Residue by residue at a nanobody interface with a plasmid stabilization protein

The target was a plasmid stabilization system protein from Flavobacteriaceae, or possibly one domain of it. Its site was a largely helical surface where hydrophobic side chains lay among charged and polar ones. The binder was a nanobody, with three variable loops called CDR1, CDR2 and CDR3. Every structure and binding effect described here was predicted by computation, and none was measured.

Target sequence: MNVIWTPTAELSFVKELDKISKKWSINEIIDFINLVDDFVKKLELGLIEGKGSPKTNLRSFVISKQTTLYFDVFEDTQTIELLLFWNNKDNPKELKEFLNI

Starting nanobody sequence: QVQLVETGGGLVQAGGSLRLSCATSGFTYGLIFVGWYRQAPGKERELVASIVRGELINYADSVKGRFTISRDNAKNTISLEMNSLKPDDTAVYYCNIRGIGYGSENNWGQGTQVTVSS

Residues are numbered sequentially along each chain. At the outset, the nanobody's Leu47 and Asn58 rested on target Ile26, and its Ile100 on target Trp5, Glu10 and Phe13, with other loop residues covering the surface between. All substitutions were in the nanobody. Each mutant was made from and compared with the working design, the best sequence up to that point.

The first mutant combined I32V in CDR1 with R53N and G54E in CDR2. Ile32 had packed against target Phe13 and Leu17, Arg53 had touched Val14 and formed a salt bridge with Asp18, and Gly54 had no stable contact. The mutant was a better predicted binder and became the working design. Val32 kept both hydrophobic partners, while Asn53 hydrogen-bonded to the backbone of target Val14 and lay against Leu17. Glu54 found no partner, and the nanobody's Ser104 left target Lys41. A short polar side chain may have fitted close to the helix better than arginine, although no substitution was tested alone.

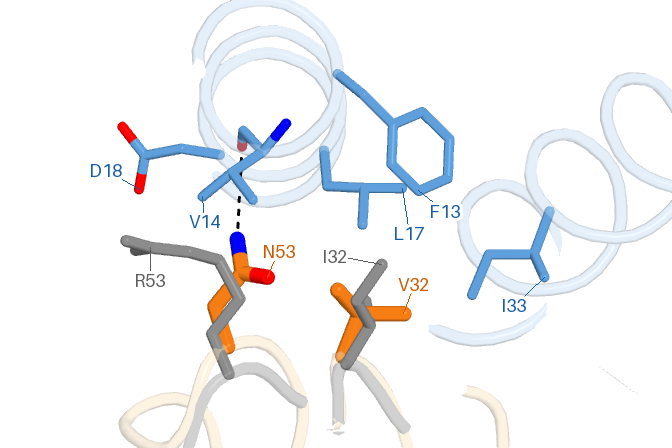
I32V and R53N near target Phe13, Val14, Leu17 and Asp18, with old side chains gray, new ones orange and target residues blue. Here and below, any dashes link polar atoms that lie close in one sampled model; the discussion ignores those that don't recur across predictions.

Next came R98L, G101V and G103R, all in CDR3. Arg98 had lain against target Ile33, with a hydrogen bond to Asn34 and a salt bridge to Asp37, while the glycines grazed Trp5 and Asp37, respectively. This mutant underperformed badly in silico, and no reliable complex emerged. Leucine cannot supply arginine's polar bonds, and replacing the glycines may also have restricted the loop.

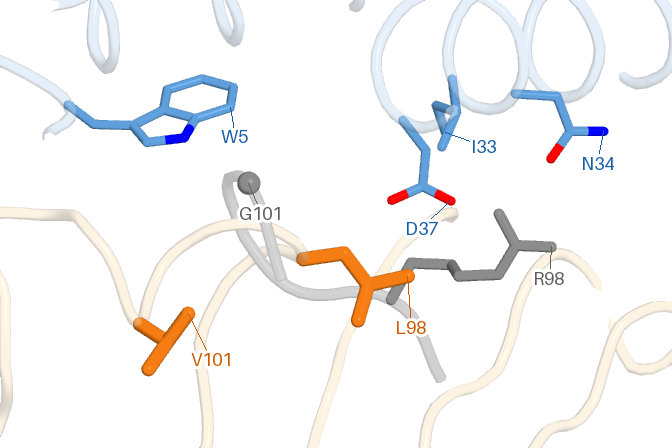
R98L and G101V near target Trp5, Ile33, Asn34 and Asp37.

The single substitution L56Y changed a CDR2 leucine that had touched target Ser21. The mutant was expected to be a stronger binder and became the working design. Tyr56 packed against target Asp18, Ser21 and Lys22 and hydrogen-bonded to Asp18. Its broad ring probably covered this part of the helix more fully, since even charged residues offer carbon surfaces for packing.

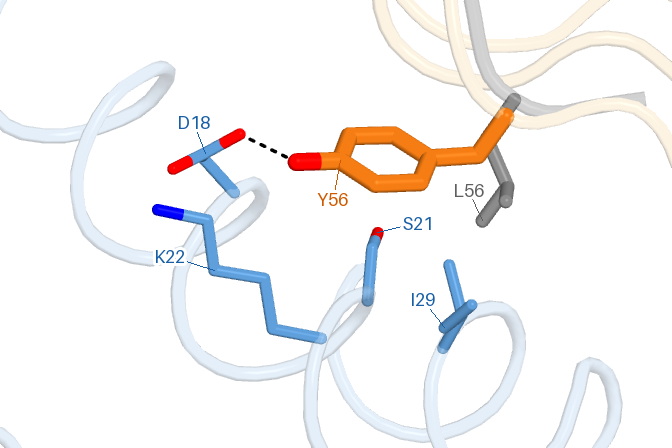
L56Y beside target Asp18, Ser21 and Lys22.

Y29G, R98G and G103T were then introduced together. Tyr29 of CDR1 had rested on target Trp5 and Glu10, Arg98 had engaged Ile33 and Asn34, and Gly103 had brushed Asp37. The result was a far poorer predicted binder. Neither new glycine held the target, although Thr103 packed against Asp37 and hydrogen-bonded to it. That gain apparently could not offset the removal of two large interface side chains.

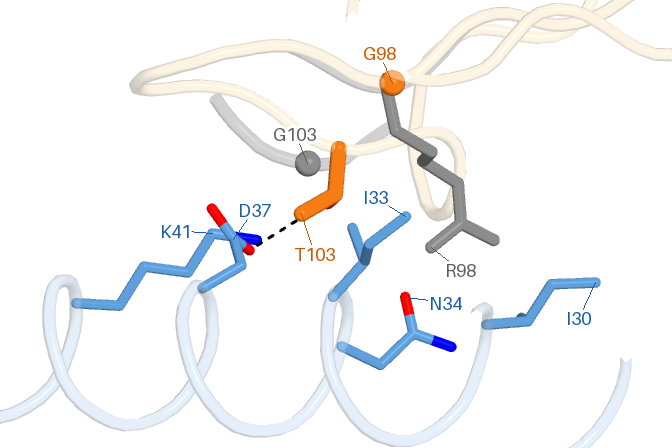
G103T and R98G near target Ile33, Asn34 and Asp37.

Another mutant paired Y29S with N53G, altering the tyrosine on target Trp5 and Glu10 and the asparagine on Val14 and Leu17. It was expected to be a much weaker binder. Ser29 made no lasting contact, Gly53 only skimmed Val14, and the nanobody shifted, with its Phe33 moving from target Ile30 to Ile29. The two original side chains may have helped hold it in register.

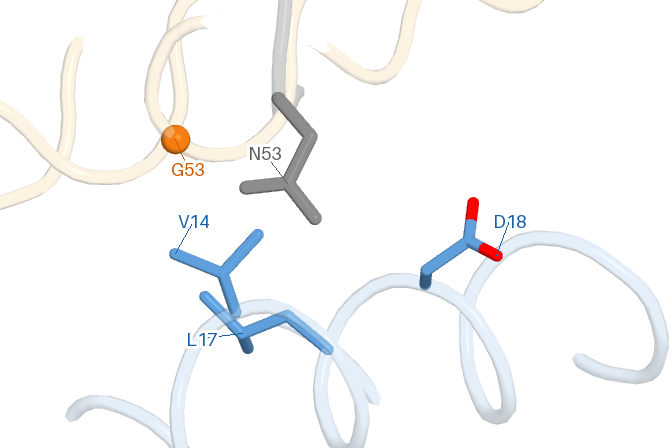
N53G beside target Val14, Leu17 and Asp18.

S50E in CDR2 and G101Y in CDR3 replaced small residues that made only glancing contact with target Ile26 and Trp5, respectively. In silico, the pair underperformed by a wide margin, leaving the nanobody's position uncertain. A charge beside hydrophobic Ile26 or a bulky ring in place of glycine could each have been responsible.

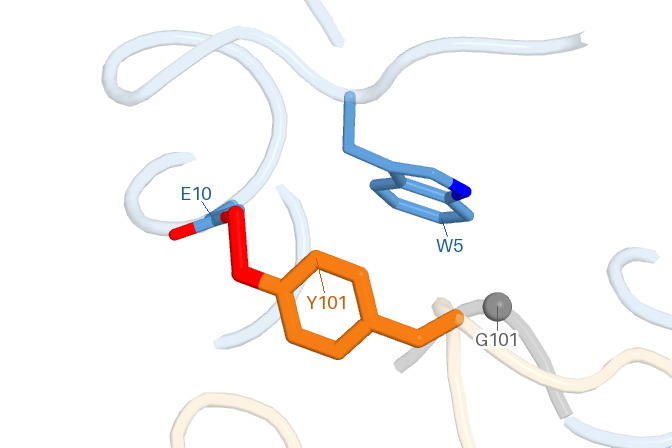
G101Y near target Trp5 and Glu10.

T28I and L31I changed CDR1 residues that had no consistent contact with the target. This mutant outperformed the working design in silico and replaced it. Neither isoleucine engaged the target, but elsewhere the nanobody's Tyr29 gained a hydrogen bond to target Glu10, its Phe33 reached Ile33, and its Glu105 formed a salt bridge with Lys41. Any benefit was presumably indirect, perhaps through the shape of the loop.

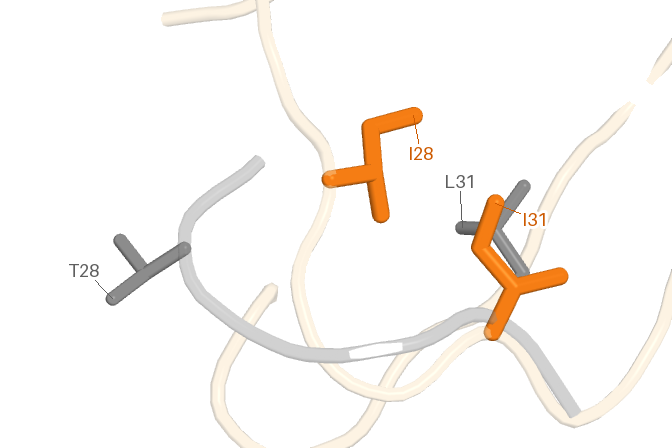
T28I and L31I, with the old binder laid onto the new pose and no target residue close enough to draw.

The following mutant carried F33K, E55V and G103T. Phe33 had packed on target Ile30 and Ile33, Glu55 had sat near the like charge of Asp18, and Gly103 had no steady partner. The mutant was a much poorer predicted binder and could not be placed with confidence. Putting a charged lysine against two isoleucines plausibly cost more than any relief of repulsion could repay.

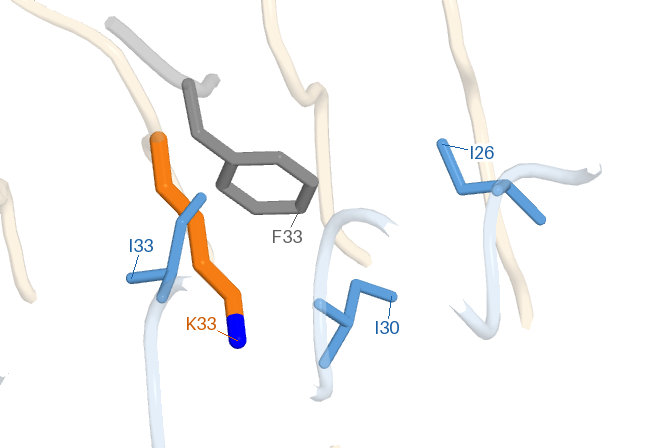
F33K near target Ile26, Ile30 and Ile33.

Y29H and V52N altered the tyrosine that touched and hydrogen-bonded to target Glu10 and the CDR2 valine that rested on Ile29. A far weaker binder was expected, and the modelling gave no dependable arrangement. Asparagine is a poor match for an isoleucine surface, and histidine has less reach than tyrosine, so either might have contributed.

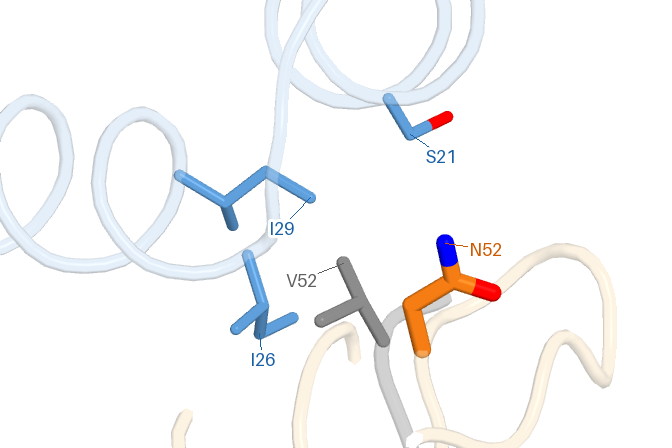
V52N near target Ser21, Ile26 and Ile29.

F33V was tested alone, exchanging the ring that lay on target Ile30 and Ile33 for a small branched side chain. It underperformed severely in silico. The nanobody adopted a different pose, with Val33 against target Leu17 and Ile29. Hydrophobicity alone was evidently insufficient here, and the size or flat shape of phenylalanine seemed to matter.

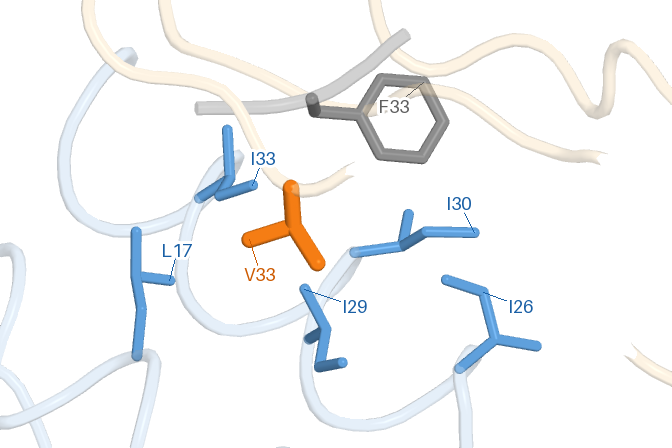
F33V among target Leu17, Ile29, Ile30 and Ile33.

N53T was combined with G103W. Asn53 had hydrogen-bonded to the backbone of target Val14, whereas Gly103 had made no stable contact. This was a poorer predicted binder. Thr53 touched target Leu17 but lacked the backbone bond, while Trp103 spread across Trp5, Phe13, Ile33 and Asp37. Added contact did not guarantee improvement, perhaps because the lost bond mattered more or the tryptophan strained its loop.

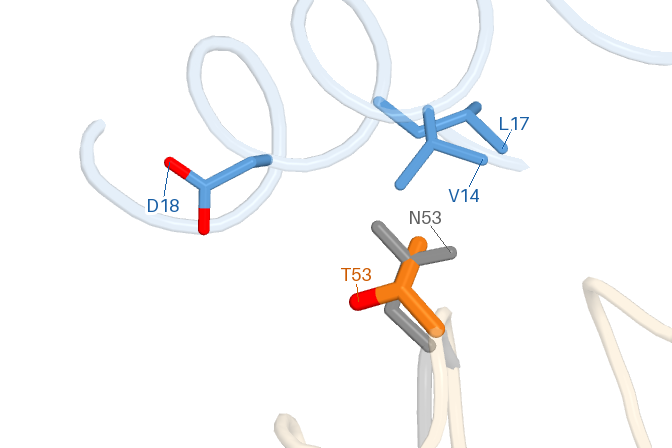
N53T beside target Val14, Leu17 and Asp18.

V32S, Y56W and R98Y affected all three loops. Val32 had contacted target Phe13 and Leu17, Tyr56 had covered Asp18, Ser21 and Lys22, and Arg98 had engaged Ile33 and Asn34. The mutant was expected to be a much weaker binder, and no convincing pose was found. Serine probably suited the hydrophobic patch poorly, but its effect could not be separated from those of the new rings.

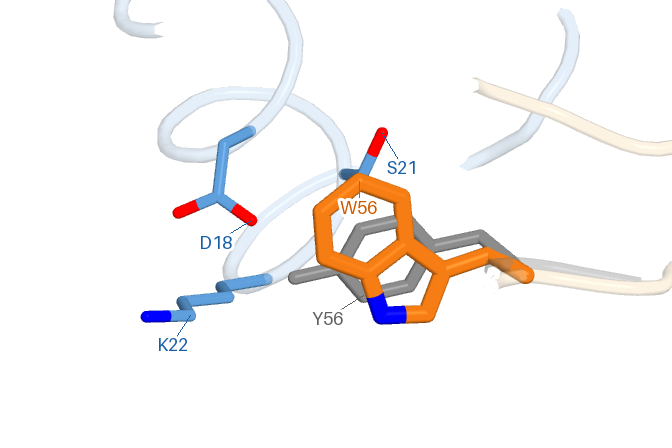
Y56W near target Asp18, Ser21 and Lys22, with the mutant laid onto the earlier design's pose.

Y56Q, G101P and E105H replaced the tyrosine over target Asp18, Ser21 and Lys22, the glycine grazing Trp5, and the glutamate paired with Lys41. Together they gave a far poorer predicted binder. Gln56 kept Ser21 and Lys22 but lost Asp18, Pro101 brushed Glu10, and His105 had no partner. The pose shifted, separating the nanobody's Tyr29 from target Glu10 and its Val32 from Leu17. Loss of the ring or a stiffer CDR3 may have caused the slip.

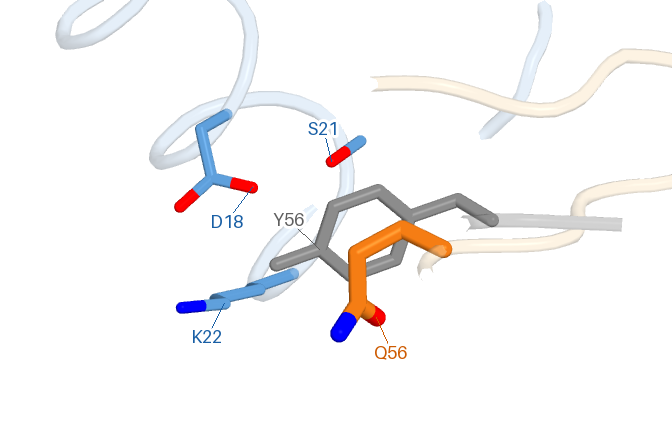
Y56Q beside target Asp18, Ser21 and Lys22.

In the mutant with Y29N, F33H and E105F, the original residues had contacted target Glu10, the Ile30 and Ile33 pair, and Lys41, respectively. It underperformed heavily in silico. Asn29 and Phe105 made no steady contacts, although His33 still lay on both isoleucines and the nanobody's Asn53 picked up target Leu17. The more polar ring at position 33 and the loss of Tyr29 were both plausible causes.

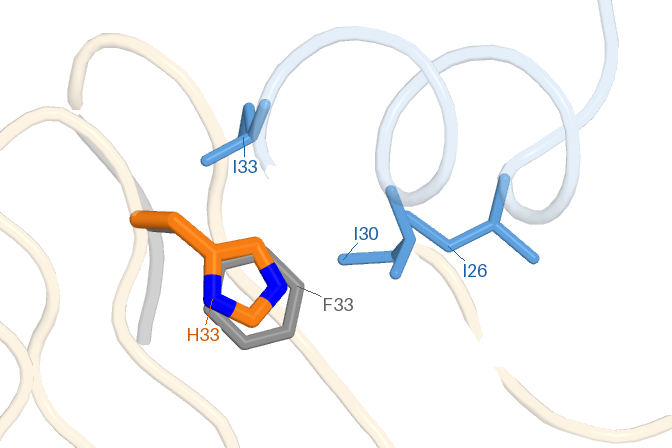
F33H near target Ile26, Ile30 and Ile33.

G99S, Y102R and E105G all fell in CDR3, where Gly99 and Tyr102 had no lasting target contacts and Glu105 had its salt bridge to target Lys41. The mutant was expected to be a stronger binder and became the working design. Ser99 and Gly105 did not engage the target, Arg102 only brushed target Glu10, and the nanobody's Asn53 gained packing against Leu17. These contacts did not readily explain the improvement, but the salt bridge appeared dispensable.

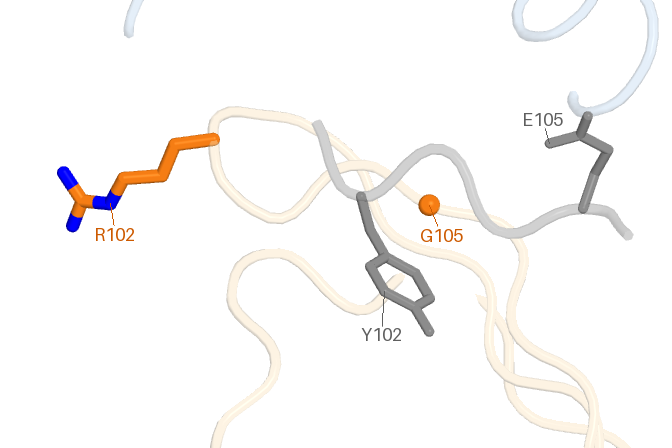
E105G and Y102R, with the old binder laid onto the new pose and no target residue close enough to draw.

Y56F removed only the hydroxyl from the tyrosine that hydrogen-bonded to target Asp18 and covered Asp18, Ser21 and Lys22. The mutant performed about equally in silico, and the working design kept its tyrosine. Phe56 preserved the packing without the hydrogen bond, suggesting that the ring accounted for the earlier advantage over leucine.

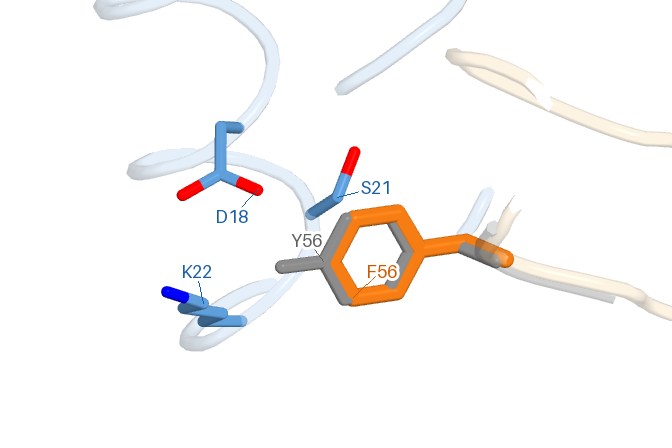
Y56F beside target Asp18, Ser21 and Lys22.

Y56D, R98Y and G101P changed that same tyrosine, the arginine on target Ile33 and Asn34, and the glycine skimming Trp5 and Glu10. The combination was a much poorer predicted binder. Asp56 hydrogen-bonded to target Ser21 but brought a negative charge close to Asp18. Tyr98 packed on Phe13, Ile33 and Asp37 without bonding to Asn34, and Pro101 settled on Trp5 and Glu10 while the nanobody's Tyr29 lost its hold on Glu10. Repulsion and lost interactions probably outweighed the new packing.

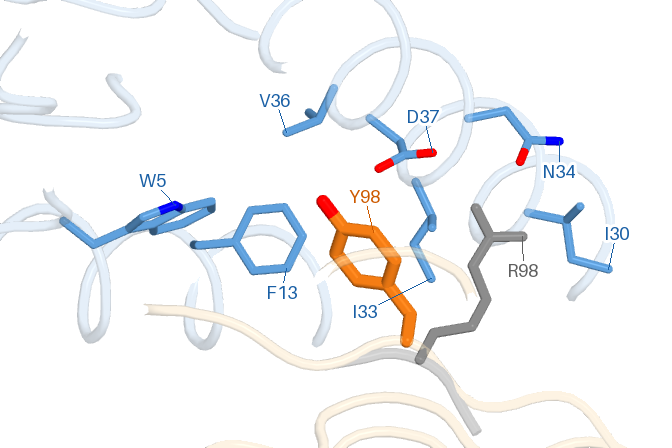
R98Y near target Phe13, Ile33, Asn34 and Asp37.

The best design overall was the one that acquired G99S, Y102R and E105G, on top of T28I, L31I, I32V, R53N, G54E and L56Y. It was a far better predicted binder than the starting nanobody, and its interface was modelled with confidence.

Final nanobody sequence: QVQLVETGGGLVQAGGSLRLSCATSGFIYGIVFVGWYRQAPGKERELVASIVNEEYINYADSVKGRFTISRDNAKNTISLEMNSLKPDDTAVYYCNIRSIGRGSGNNWGQGTQVTVSS

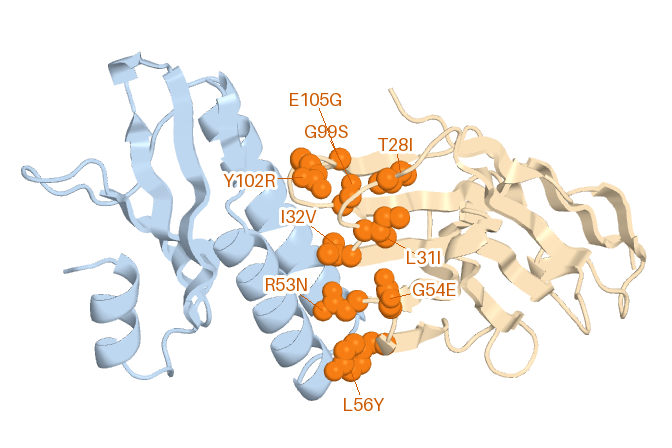
The final complex, with the target pale blue, the binder pale orange and side chains that differ from the start as orange spheres.

The predictions favored hydrophobic cover for the target's hydrophobic surface: binder Phe33 on Ile30 and Ile33, Val32 on Phe13 and Leu17, and Val52 on Leu17 and Ile29. Binder Leu47 and Asn58 on Ile26, and Ile100 on Trp5, Glu10 and Phe13, persisted but were never varied. Single substitutions gave the clearest evidence, favoring phenylalanine over valine at position 33 and a tyrosine or phenylalanine ring at position 56, across target Asp18, Ser21 and Lys22.

Evidence from combined substitutions also favored side chains able to both pack and hydrogen-bond: binder Tyr29 at target Glu10, Asn53 at Leu17 and the Val14 backbone, and Arg98 at Ile33 and Asn34. Salt bridges to target Asp18 and Lys41 could be given up. The predictions argued against shrinking Phe33 and, less directly, against polar or charged residues at binder positions 32, 33, 50 and 52, a negative charge at position 56, and replacing Gly101 or Gly103 even when doing so added contacts.